# Mutating an antibody Fv against a MazG-type NTP pyrophosphohydrolase domain

The starting design is an antibody Fv set against a largely helical surface of its target, the putative catalytic core domain of a MazG NTP pyrophosphohydrolase.

Target: MNLDEKIKQHIPQDELLAQLAEECAELSQAALKLRRALTGINPTPVTAEEARKNLVEETADVYNVLGLLLDAEDNAEIYDIIRRKKARWVKRLEG

Starting design: VH: EVQLVESGGGLIQPGGSLRLSCVVSGFTYILHVDSWIRQAPGKGLEWVSVIWFLGGTSYADSVKGRFTISRDSSQNTLYLQMNSLRAEDTAVYYCARETLYSIAWGQGTLVTVSS VL: DIQMTQSPSPLSASVGDRVTITCQASQDVYTFLNWYQQKPGKAPKLLIHDATSLQAGVPSRFSGSGSGTDFTFTISSLQPEDIATYYCQQTYGVKRTFGGGTKVEIK

Computed backbone of the complex, before any changes:
Amino acid sequence: MNLDEKIKQHIPQDELLAQLAEECAELSQAALKLRRALTGINPTPVTAEEARKNLVEETADVYNVLGLLLDAEDNAEIYDIIRRKKARWVKRLEG
Amino acid sequence: EVQLVESGGGLIQPGGSLRLSCVVSGFTYILHVDSWIRQAPGKGLEWVSVIWFLGGTSYADSVKGRFTISRDSSQNTLYLQMNSLRAEDTAVYYCARETLYSIAWGQGTLVTVSS
Amino acid sequence: DIQMTQSPSPLSASVGDRVTITCQASQDVYTFLNWYQQKPGKAPKLLIHDATSLQAGVPSRFSGSGSGTDFTFTISSLQPEDIATYYCQQTYGVKRTFGGGTKVEIK
Repeated sequence: MNLDEKIKQHIPQDELLAQLAEECAELSQAALKLRRALTGINPTPVTAEEARKNLVEETADVYNVLGLLLDAEDNAEIYDIIRRKKARWVKRLEG
Repeated sequence: EVQLVESGGGLIQPGGSLRLSCVVSGFTYILHVDSWIRQAPGKGLEWVSVIWFLGGTSYADSVKGRFTISRDSSQNTLYLQMNSLRAEDTAVYYCARETLYSIAWGQGTLVTVSS
Repeated sequence: DIQMTQSPSPLSASVGDRVTITCQASQDVYTFLNWYQQKPGKAPKLLIHDATSLQAGVPSRFSGSGSGTDFTFTISSLQPEDIATYYCQQTYGVKRTFGGGTKVEIK
């Protein structure tokens, strides 16, 4: 039994949804702190390097919870949506 | 450049177990789809199993319940645990990593299931 | 599950001929279909990604077209080194299923 299967034996889906919401809020904070560190317009006590390390950590937390919540059919749909949205984004930028 | 090397193939009796490994090296993408594909002697390509970037897995009906795909925490080693092996599982087994723009394949490892 | 029907199999042609291989999906796969070349004893080589995108280093005589359920792979002028088996693969669904293959031989 892998680690994900062990976690899901102990943590119900509604708790995983709550955890996802919490991790997304922390990721949002990390993104805003990195922006401040890079621009310097609204000063922050952390360096850009420290802020990027935190962004990576919060990104990993979100990915971990998503992997516990989503199945193979969800993964396939996400992959397809990403493929199509990236193509549309480039098209909009090129006019 | 993504490179994949399979190992762990060999000769095994029916009912036996075998674990294949696939080491992935080179530049890798976070958004990837990892598969095992097999090819019986003189036959076509048959998709066997997939593990998605978020960890979801799926299997061909012919191997469901007997084979398990997994990978290590670094996502640089892919595994196929094969249990209750049958003669029809005899094949070259390839691992492959698909990204949005390309698919890289290993060179394959031979599994022979014979009395 | 999405089934892929590939034709013809086998195919014989002369050097210089235009060769056409078709692949039909049992349901809409959009453009998410790849074409591979496989020579004996070797792993499959990706030639065309997502129906039409030619991979780097692949000769321009190879091309792909189609979308939805009907796809075509073309070799504009068959060369001796193109003797191989060609496979299509859909990559839309969860299972990444292959066509049955088309063995291309020189007459």

Numbering is sequential along each chain. Binder residues carry VH or VL, and unprefixed residues belong to the target. CDR-H2 lies over the stretch from Tyr63 to Tyr79, all three VH loops meet at Tyr79, and VL reaches Ala72, Glu73, Asp80 and Arg83.

Every structure and change in binding described here is computed, and none is measured. Each round mutates the working design, meaning the best so far.

## Round 1: VH L54I + VH G55T + VL T91V

VH Leu54 packs against Tyr63, Leu66, Gly67 and Asn75, and its backbone hydrogen-bonds to Asn75. VH Gly55 grazes Asn75, and VL Thr91 makes a backbone hydrogen bond to Arg83. How do these mutations change affinity for the target?

Prediction: They probably lower it sharply. No reliable pose emerges, so new contacts cannot be read. Adjacent β-branched residues may strain CDR-H2, but no mutation is isolated.

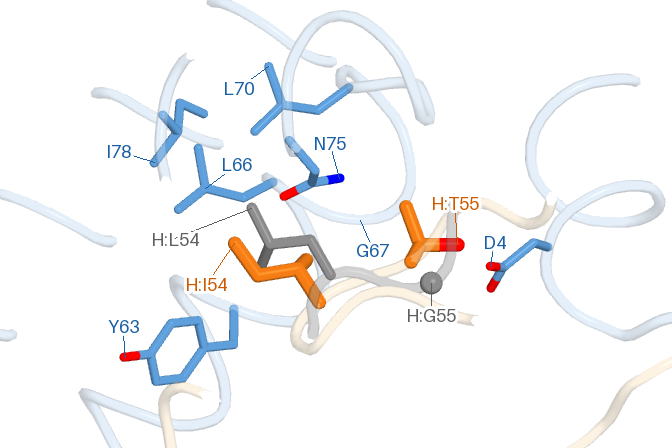
VH L54I + VH G55T near Tyr63, Gly67 and Asn75, with old side chains gray, new ones orange and target residues blue. The close-ups each come from a single predicted structure, whose polar contacts are dashed; a bond that most other predictions lack is treated as absent in the text.

## Round 2: VL V29I

VL Val29, in CDR-L1, has no lasting contact with the target. Suppose isoleucine were there. Would the Fv become a poorer binder?

Prediction: No, about as good as before. VL Ile29 also stays clear of the target, so its extra carbon probably has little to add. The starting design is kept.

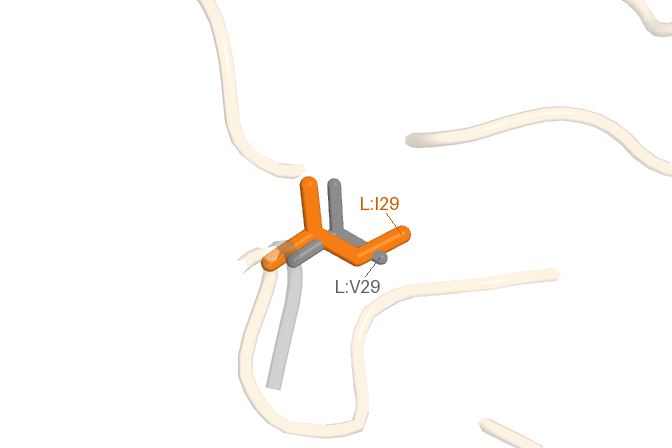
VL V29I, with no target residue near enough to draw.

## Round 3: VH L54I + VH E98L

VH Leu54 sits by Tyr63, Leu66, Gly67 and Asn75, while VH Glu98 in CDR-H3 packs against Tyr79 and hydrogen-bonds to it. How does this variant bind compared with the working design?

Prediction: Far more weakly, again without a trustworthy pose. L54I is shared with round 1, which casts suspicion on its shape, though losing the glutamate's polar group could also matter.

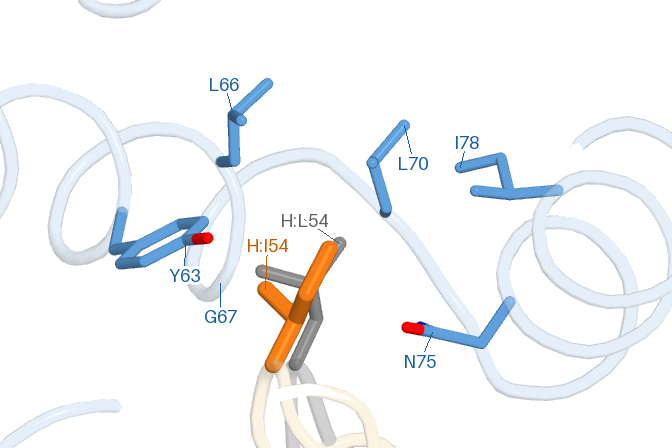
VH L54I beside Tyr63, Leu66, Gly67 and Asn75.

## Round 4: VH W52F + VH S102G

VH Trp52 in CDR-H2 covers Ala72, Asn75, Ala76 and Tyr79. VH Ser102 in CDR-H3 makes no steady contact. Does this pair weaken or strengthen the association?

Prediction: It strengthens it, and both mutations enter the working design. VH Phe52 touches only Asn75 and Ala76, and VH Gly102 stays off the target. VH Gly56 replaces VH Leu54 as the backbone partner of Asn75, VL Tyr30 meets Arg84, and the VL Gly93 backbone bonds to Asp80. A smaller ring or a more flexible CDR-H3 may let the Fv settle closer.

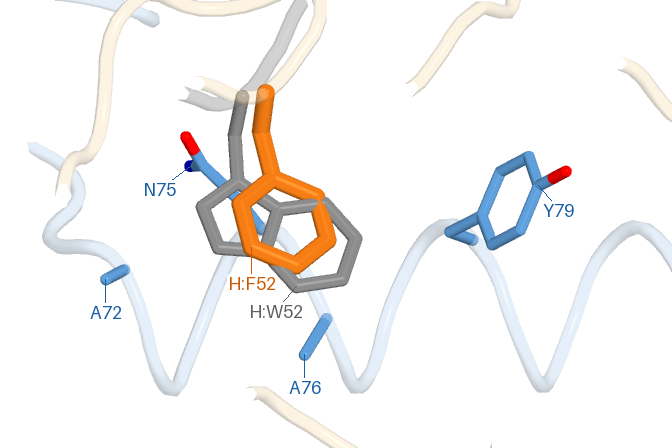
VH W52F with Ala72, Asn75, Ala76 and Tyr79.

## Round 5: VH L54S + VL Y92K

VH Leu54 now rests on Tyr63, Leu66 and Gly67, and VL Tyr92 in CDR-L3 rests on Asp80. What do these mutations do to affinity?

Prediction: They probably lower it. VH Ser54 only brushes Gly67 and Asn75, VL Lys92 only brushes Asp80 and Arg83, and VH Phe53 leaves Ile78. Serine is plausibly too small and polar for the patch leucine covers, although both mutations give up packing.

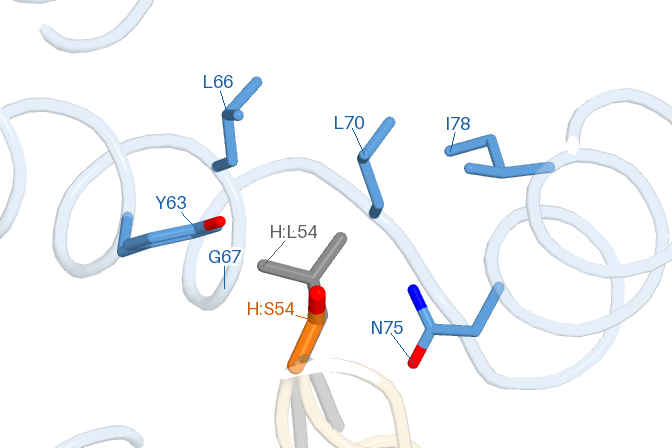
VH L54S near Tyr63, Leu66, Gly67 and Asn75.

## Round 6: VH I30Y + VH F53L

VH Ile30 in CDR-H1 touches Tyr63, and VH Phe53 lies against Ile78 and Tyr79. With both replaced, would the Fv be a poorer binder?

Prediction: Yes, a poorer one. VH Tyr30 trades Tyr63 for a hydrogen bond to Lys86, and VH Leu53 holds no steady contact. VH Leu54 also loses Gly67, and VH Leu100 loses Lys86. The new polar link seems a poor exchange for the hydrophobic packing.

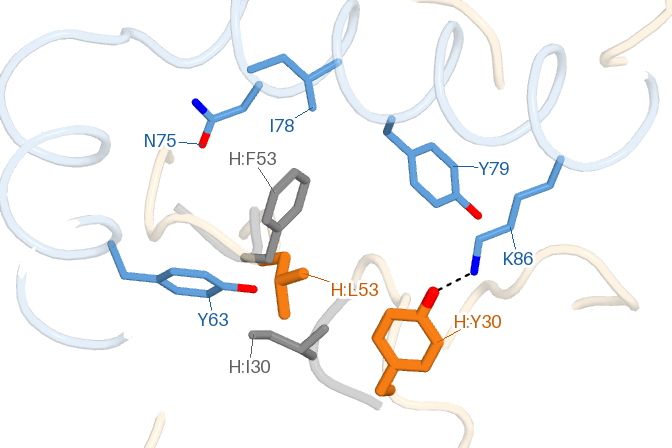
VH I30Y + VH F53L with Tyr63, Ile78, Tyr79 and Lys86.

## Round 7: VH L100T + VL Y30H + VL V94A

VH Leu100 spans Tyr79, Arg83 and Lys86. VL Tyr30 leans on Arg84, and VL Val94 on Glu73. How does this variant compare with the working design?

Prediction: It binds much more weakly. VH Thr100 keeps Tyr79 and Arg83 and adds a backbone bond to Tyr79, but misses Lys86. VL His30 loses Arg84, and VL Ala94 touches Ala72 instead of Glu73. Hydrogen bonds from VH Glu98 and VL Gly93 also disappear. Shrinking these side chains together probably loosens the fit.

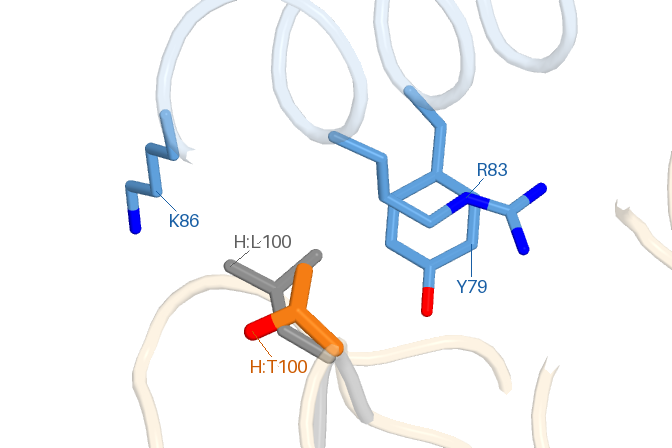
VH L100T beside Tyr79, Arg83 and Lys86.

## Round 8: VH G55R

VH Gly55 in CDR-H2 has no side chain and only skims Asn75. Does arginine here weaken or strengthen the association?

Prediction: It strengthens it, and the mutation is carried forward. VH Arg55 forms a salt bridge with Asp4, hydrogen-bonds to the backbone and side chain of Asn64, and packs against Gly67. VH Leu54 regains its backbone bond to Asn75. The gain belongs to this mutation alone, probably because a long, positive side chain reaches polar partners that glycine cannot.

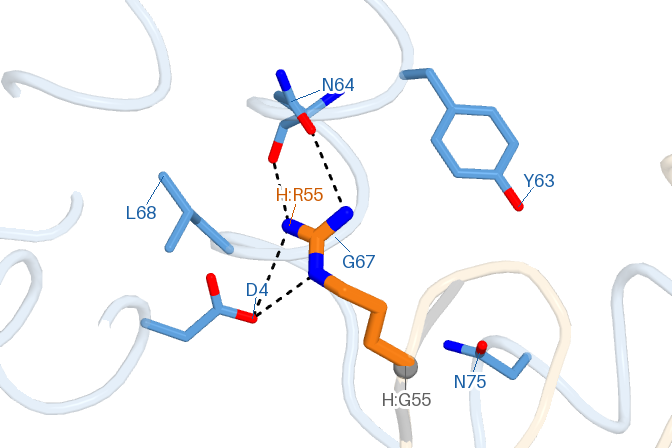
VH G55R with Asp4, Asn64, Gly67 and Asn75.

## Round 9: VH F53I + VL F32Y + VL T91W

VH Phe53 packs against Ile78 and Tyr79, with a backbone bond to Tyr63. VL Phe32 contacts Asp80, Arg83 and Arg84, and VL Thr91 hydrogen-bonds to Arg83. How does replacing them change affinity?

Prediction: It probably falls. VH Ile53 loses touch with the target. VL Tyr32 gains a hydrogen bond to Asp80 but drops Arg84, and VL Trp91 abandons Arg83 to pack against Tyr79. As in round 6, an aliphatic residue seems unable to replace the ring of VH Phe53, though the VL mutations may contribute.

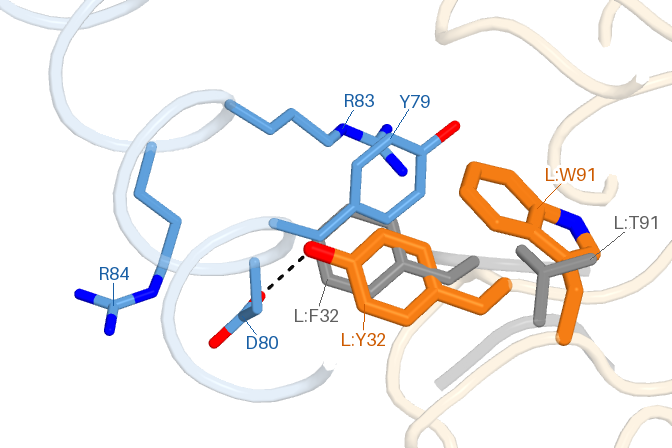
VL F32Y + VL T91W with Tyr79, Asp80, Arg83 and Arg84.

## Round 10: VH I30M + VH T99S + VL Y92K

VH Ile30 contacts Tyr63, the VH Thr99 backbone bonds to Tyr79, and VL Tyr92 packs against Asp80. Suppose all are mutated. Would the Fv become a poorer binder?

Prediction: No, a better one, and this becomes the working design. VH Met30 and VH Ser99 preserve the old contacts, while VL Lys92 just grazes Asp80 and Arg83. These contacts do not explain the gain. Still, Y92K evidently can be accommodated, which points toward L54S as the likelier problem in round 5.

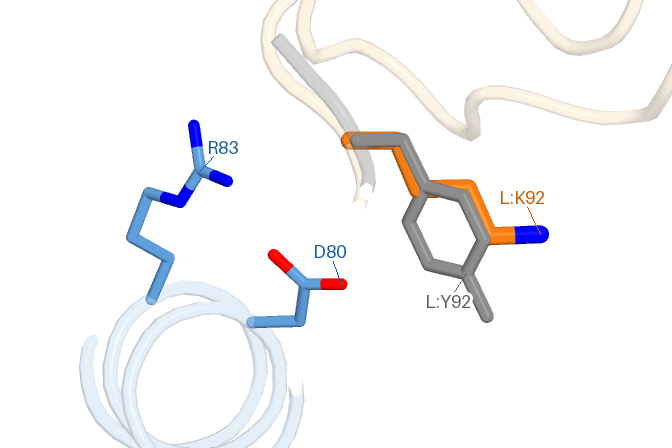
VL Y92K near Asp80 and Arg83.

## Round 11: VH S58A + VH I103A

VH Ser58 in CDR-H2 grazes Ala72, and VH Ile103 in CDR-H3 has no regular target partner. How does the alanine variant bind beside the working design?

Prediction: About equally well, so neither mutation is kept. VH Ala58 still grazes Ala72, and VH Ala103 makes no steady contact. Both positions appear peripheral.

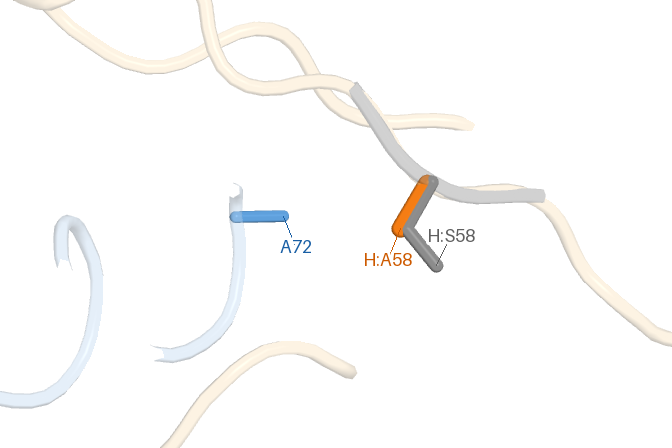
VH S58A next to Ala72.

## Round 12: VH I103A

VH Ile103 lies outside the interface. Does trimming it alone weaken or strengthen the association?

Prediction: It does neither appreciably, and isoleucine stays. VH Ala103 remains off the target. VH Glu98 loses its hold on Tyr79, suggesting that this contact can lapse at little cost.

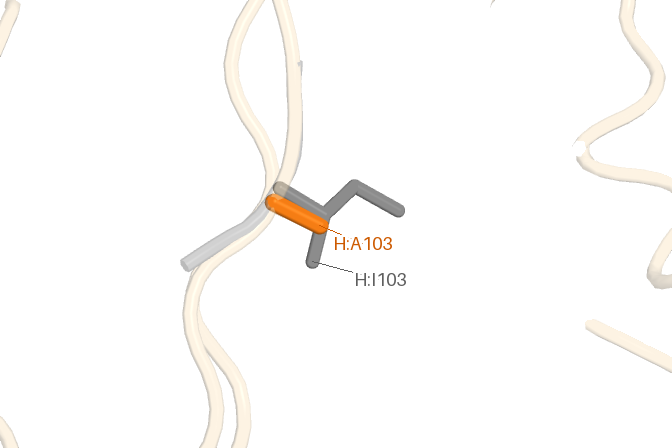
VH I103A, with no target residue within drawing range.

## Round 13: VH M30Q + VH L54T

VH Met30 packs against Tyr63, and VH Leu54 against Tyr63, Leu66 and Gly67. How do polar replacements change affinity?

Prediction: They probably lower it greatly. VH Gln30 scarcely reaches Tyr63. VH Thr54 keeps Tyr63 and hydrogen-bonds to Asn75, but loses Leu66 and Gly67. VL Asp50 gains a salt bridge with Arg83, while hydrogen bonds to Tyr79, Asp80 and Arg84 vanish. The likely cost is thinner hydrophobic cover around Tyr63.

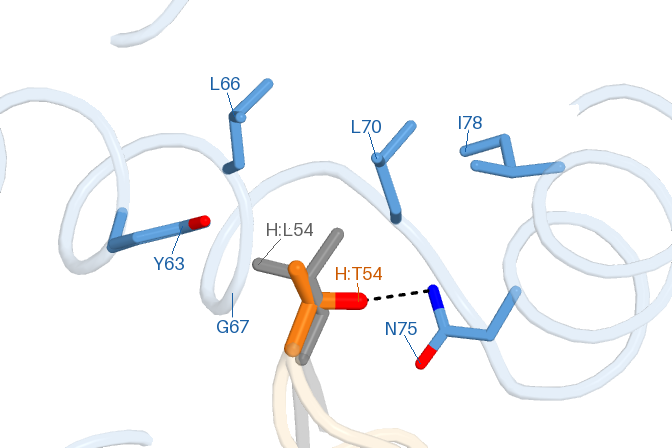
VH L54T near Tyr63, Leu66, Gly67 and Asn75.

## Round 14: VH Y29G + VH H32Y

Neither VH Tyr29 nor VH His32, both in CDR-H1, steadily touches the target. Would mutating them make a poorer binder?

Prediction: No, one about as good, and the working design stands. Neither new residue engages the target, which probably explains the tolerance, although VH Phe52 picks up Ala72.

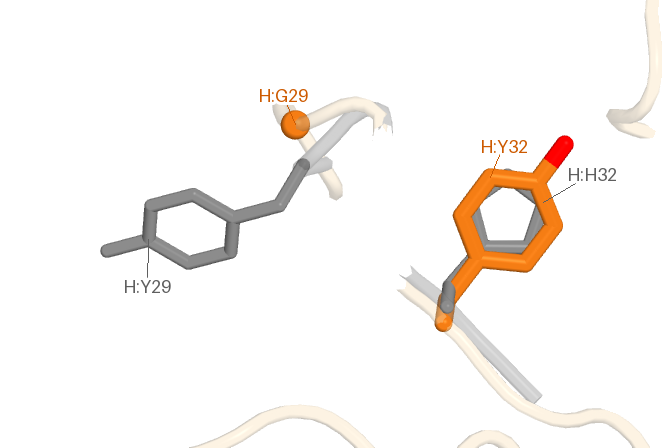
VH Y29G + VH H32Y, with no target residue close enough to show.

## Round 15: VH H32Y + VH I103A

VH His32 and VH Ile103 both lack stable target contacts. How does this combination compare with the working design?

Prediction: It binds much the same and is not adopted. Both replacements stay out of contact. VH Phe53 adds packing against Tyr63 and VH Arg55 against Asp4, while VH Glu98 loses its bond to Tyr79, apparently with little net effect.

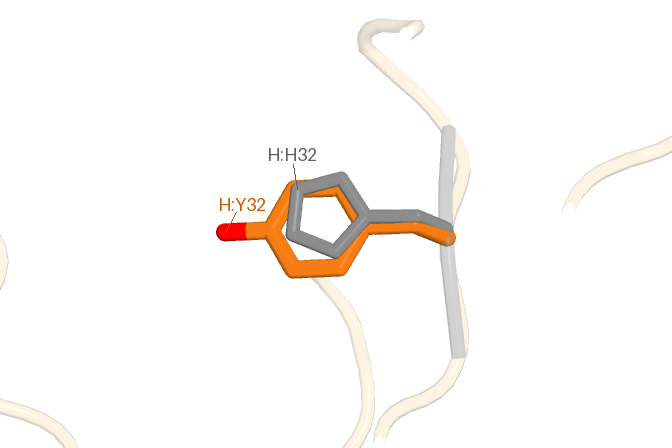
VH H32Y, with no target residue nearby to draw.

## The resulting design

The best design comes from round 10 and carries VH I30M + VH W52F + VH G55R + VH T99S + VH S102G + VL Y92K. It is predicted to bind far better than the starting design, with moderate confidence in the modelled interface.

Final design: VH: EVQLVESGGGLIQPGGSLRLSCVVSGFTYMLHVDSWIRQAPGKGLEWVSVIFFLRGTSYADSVKGRFTISRDSSQNTLYLQMNSLRAEDTAVYYCARESLYGIAWGQGTLVTVSS VL: DIQMTQSPSPLSASVGDRVTITCQASQDVYTFLNWYQQKPGKAPKLLIHDATSLQAGVPSRFSGSGSGTDFTFTISSLQPEDIATYYCQQTKGVKRTFGGGTKVEIK

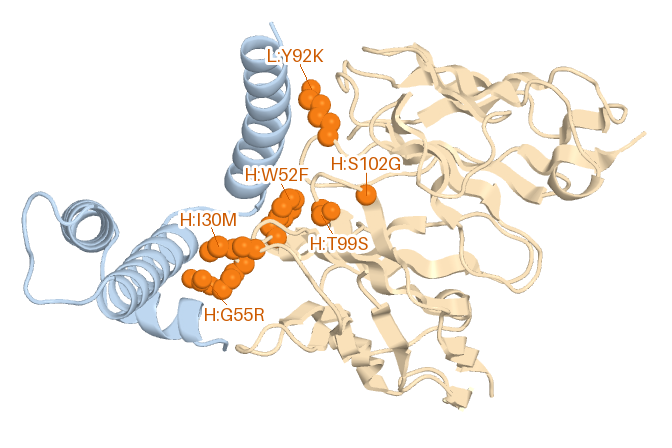
The whole final complex, with the target pale blue, the binder pale orange and side chains that differ from the start as orange spheres.

## What this target wants from a binder

The predictions favor hydrophobic cover from Tyr63 to Tyr79: methionine or isoleucine at VH 30, phenylalanine at VH 52 and VH 53, and leucine at VH 54. Beside this patch they favor arginine at VH 55, reaching Asp4 and Asn64, the only gain traced to a single mutation.

Further along, the favored design keeps VH Leu100 across Tyr79, Arg83 and Lys86, with VH Glu98 and the VH Ser99 backbone engaging Tyr79. Aromatic VL Tyr30 and VL Phe32 lie against Arg84, and small, polar VL Thr91 bonds to Arg83.

The predictions disfavor variants with isoleucine, serine or threonine at VH 54, aliphatic residues at VH 53, tyrosine or glutamine at VH 30, or smaller side chains at VH 100, VL 30 and VL 94. All of these come with other mutations, so individual blame remains an inference. The substitutions tried at VL 29 and at VH 29, 32, 58 and 103 leave predicted binding about unchanged.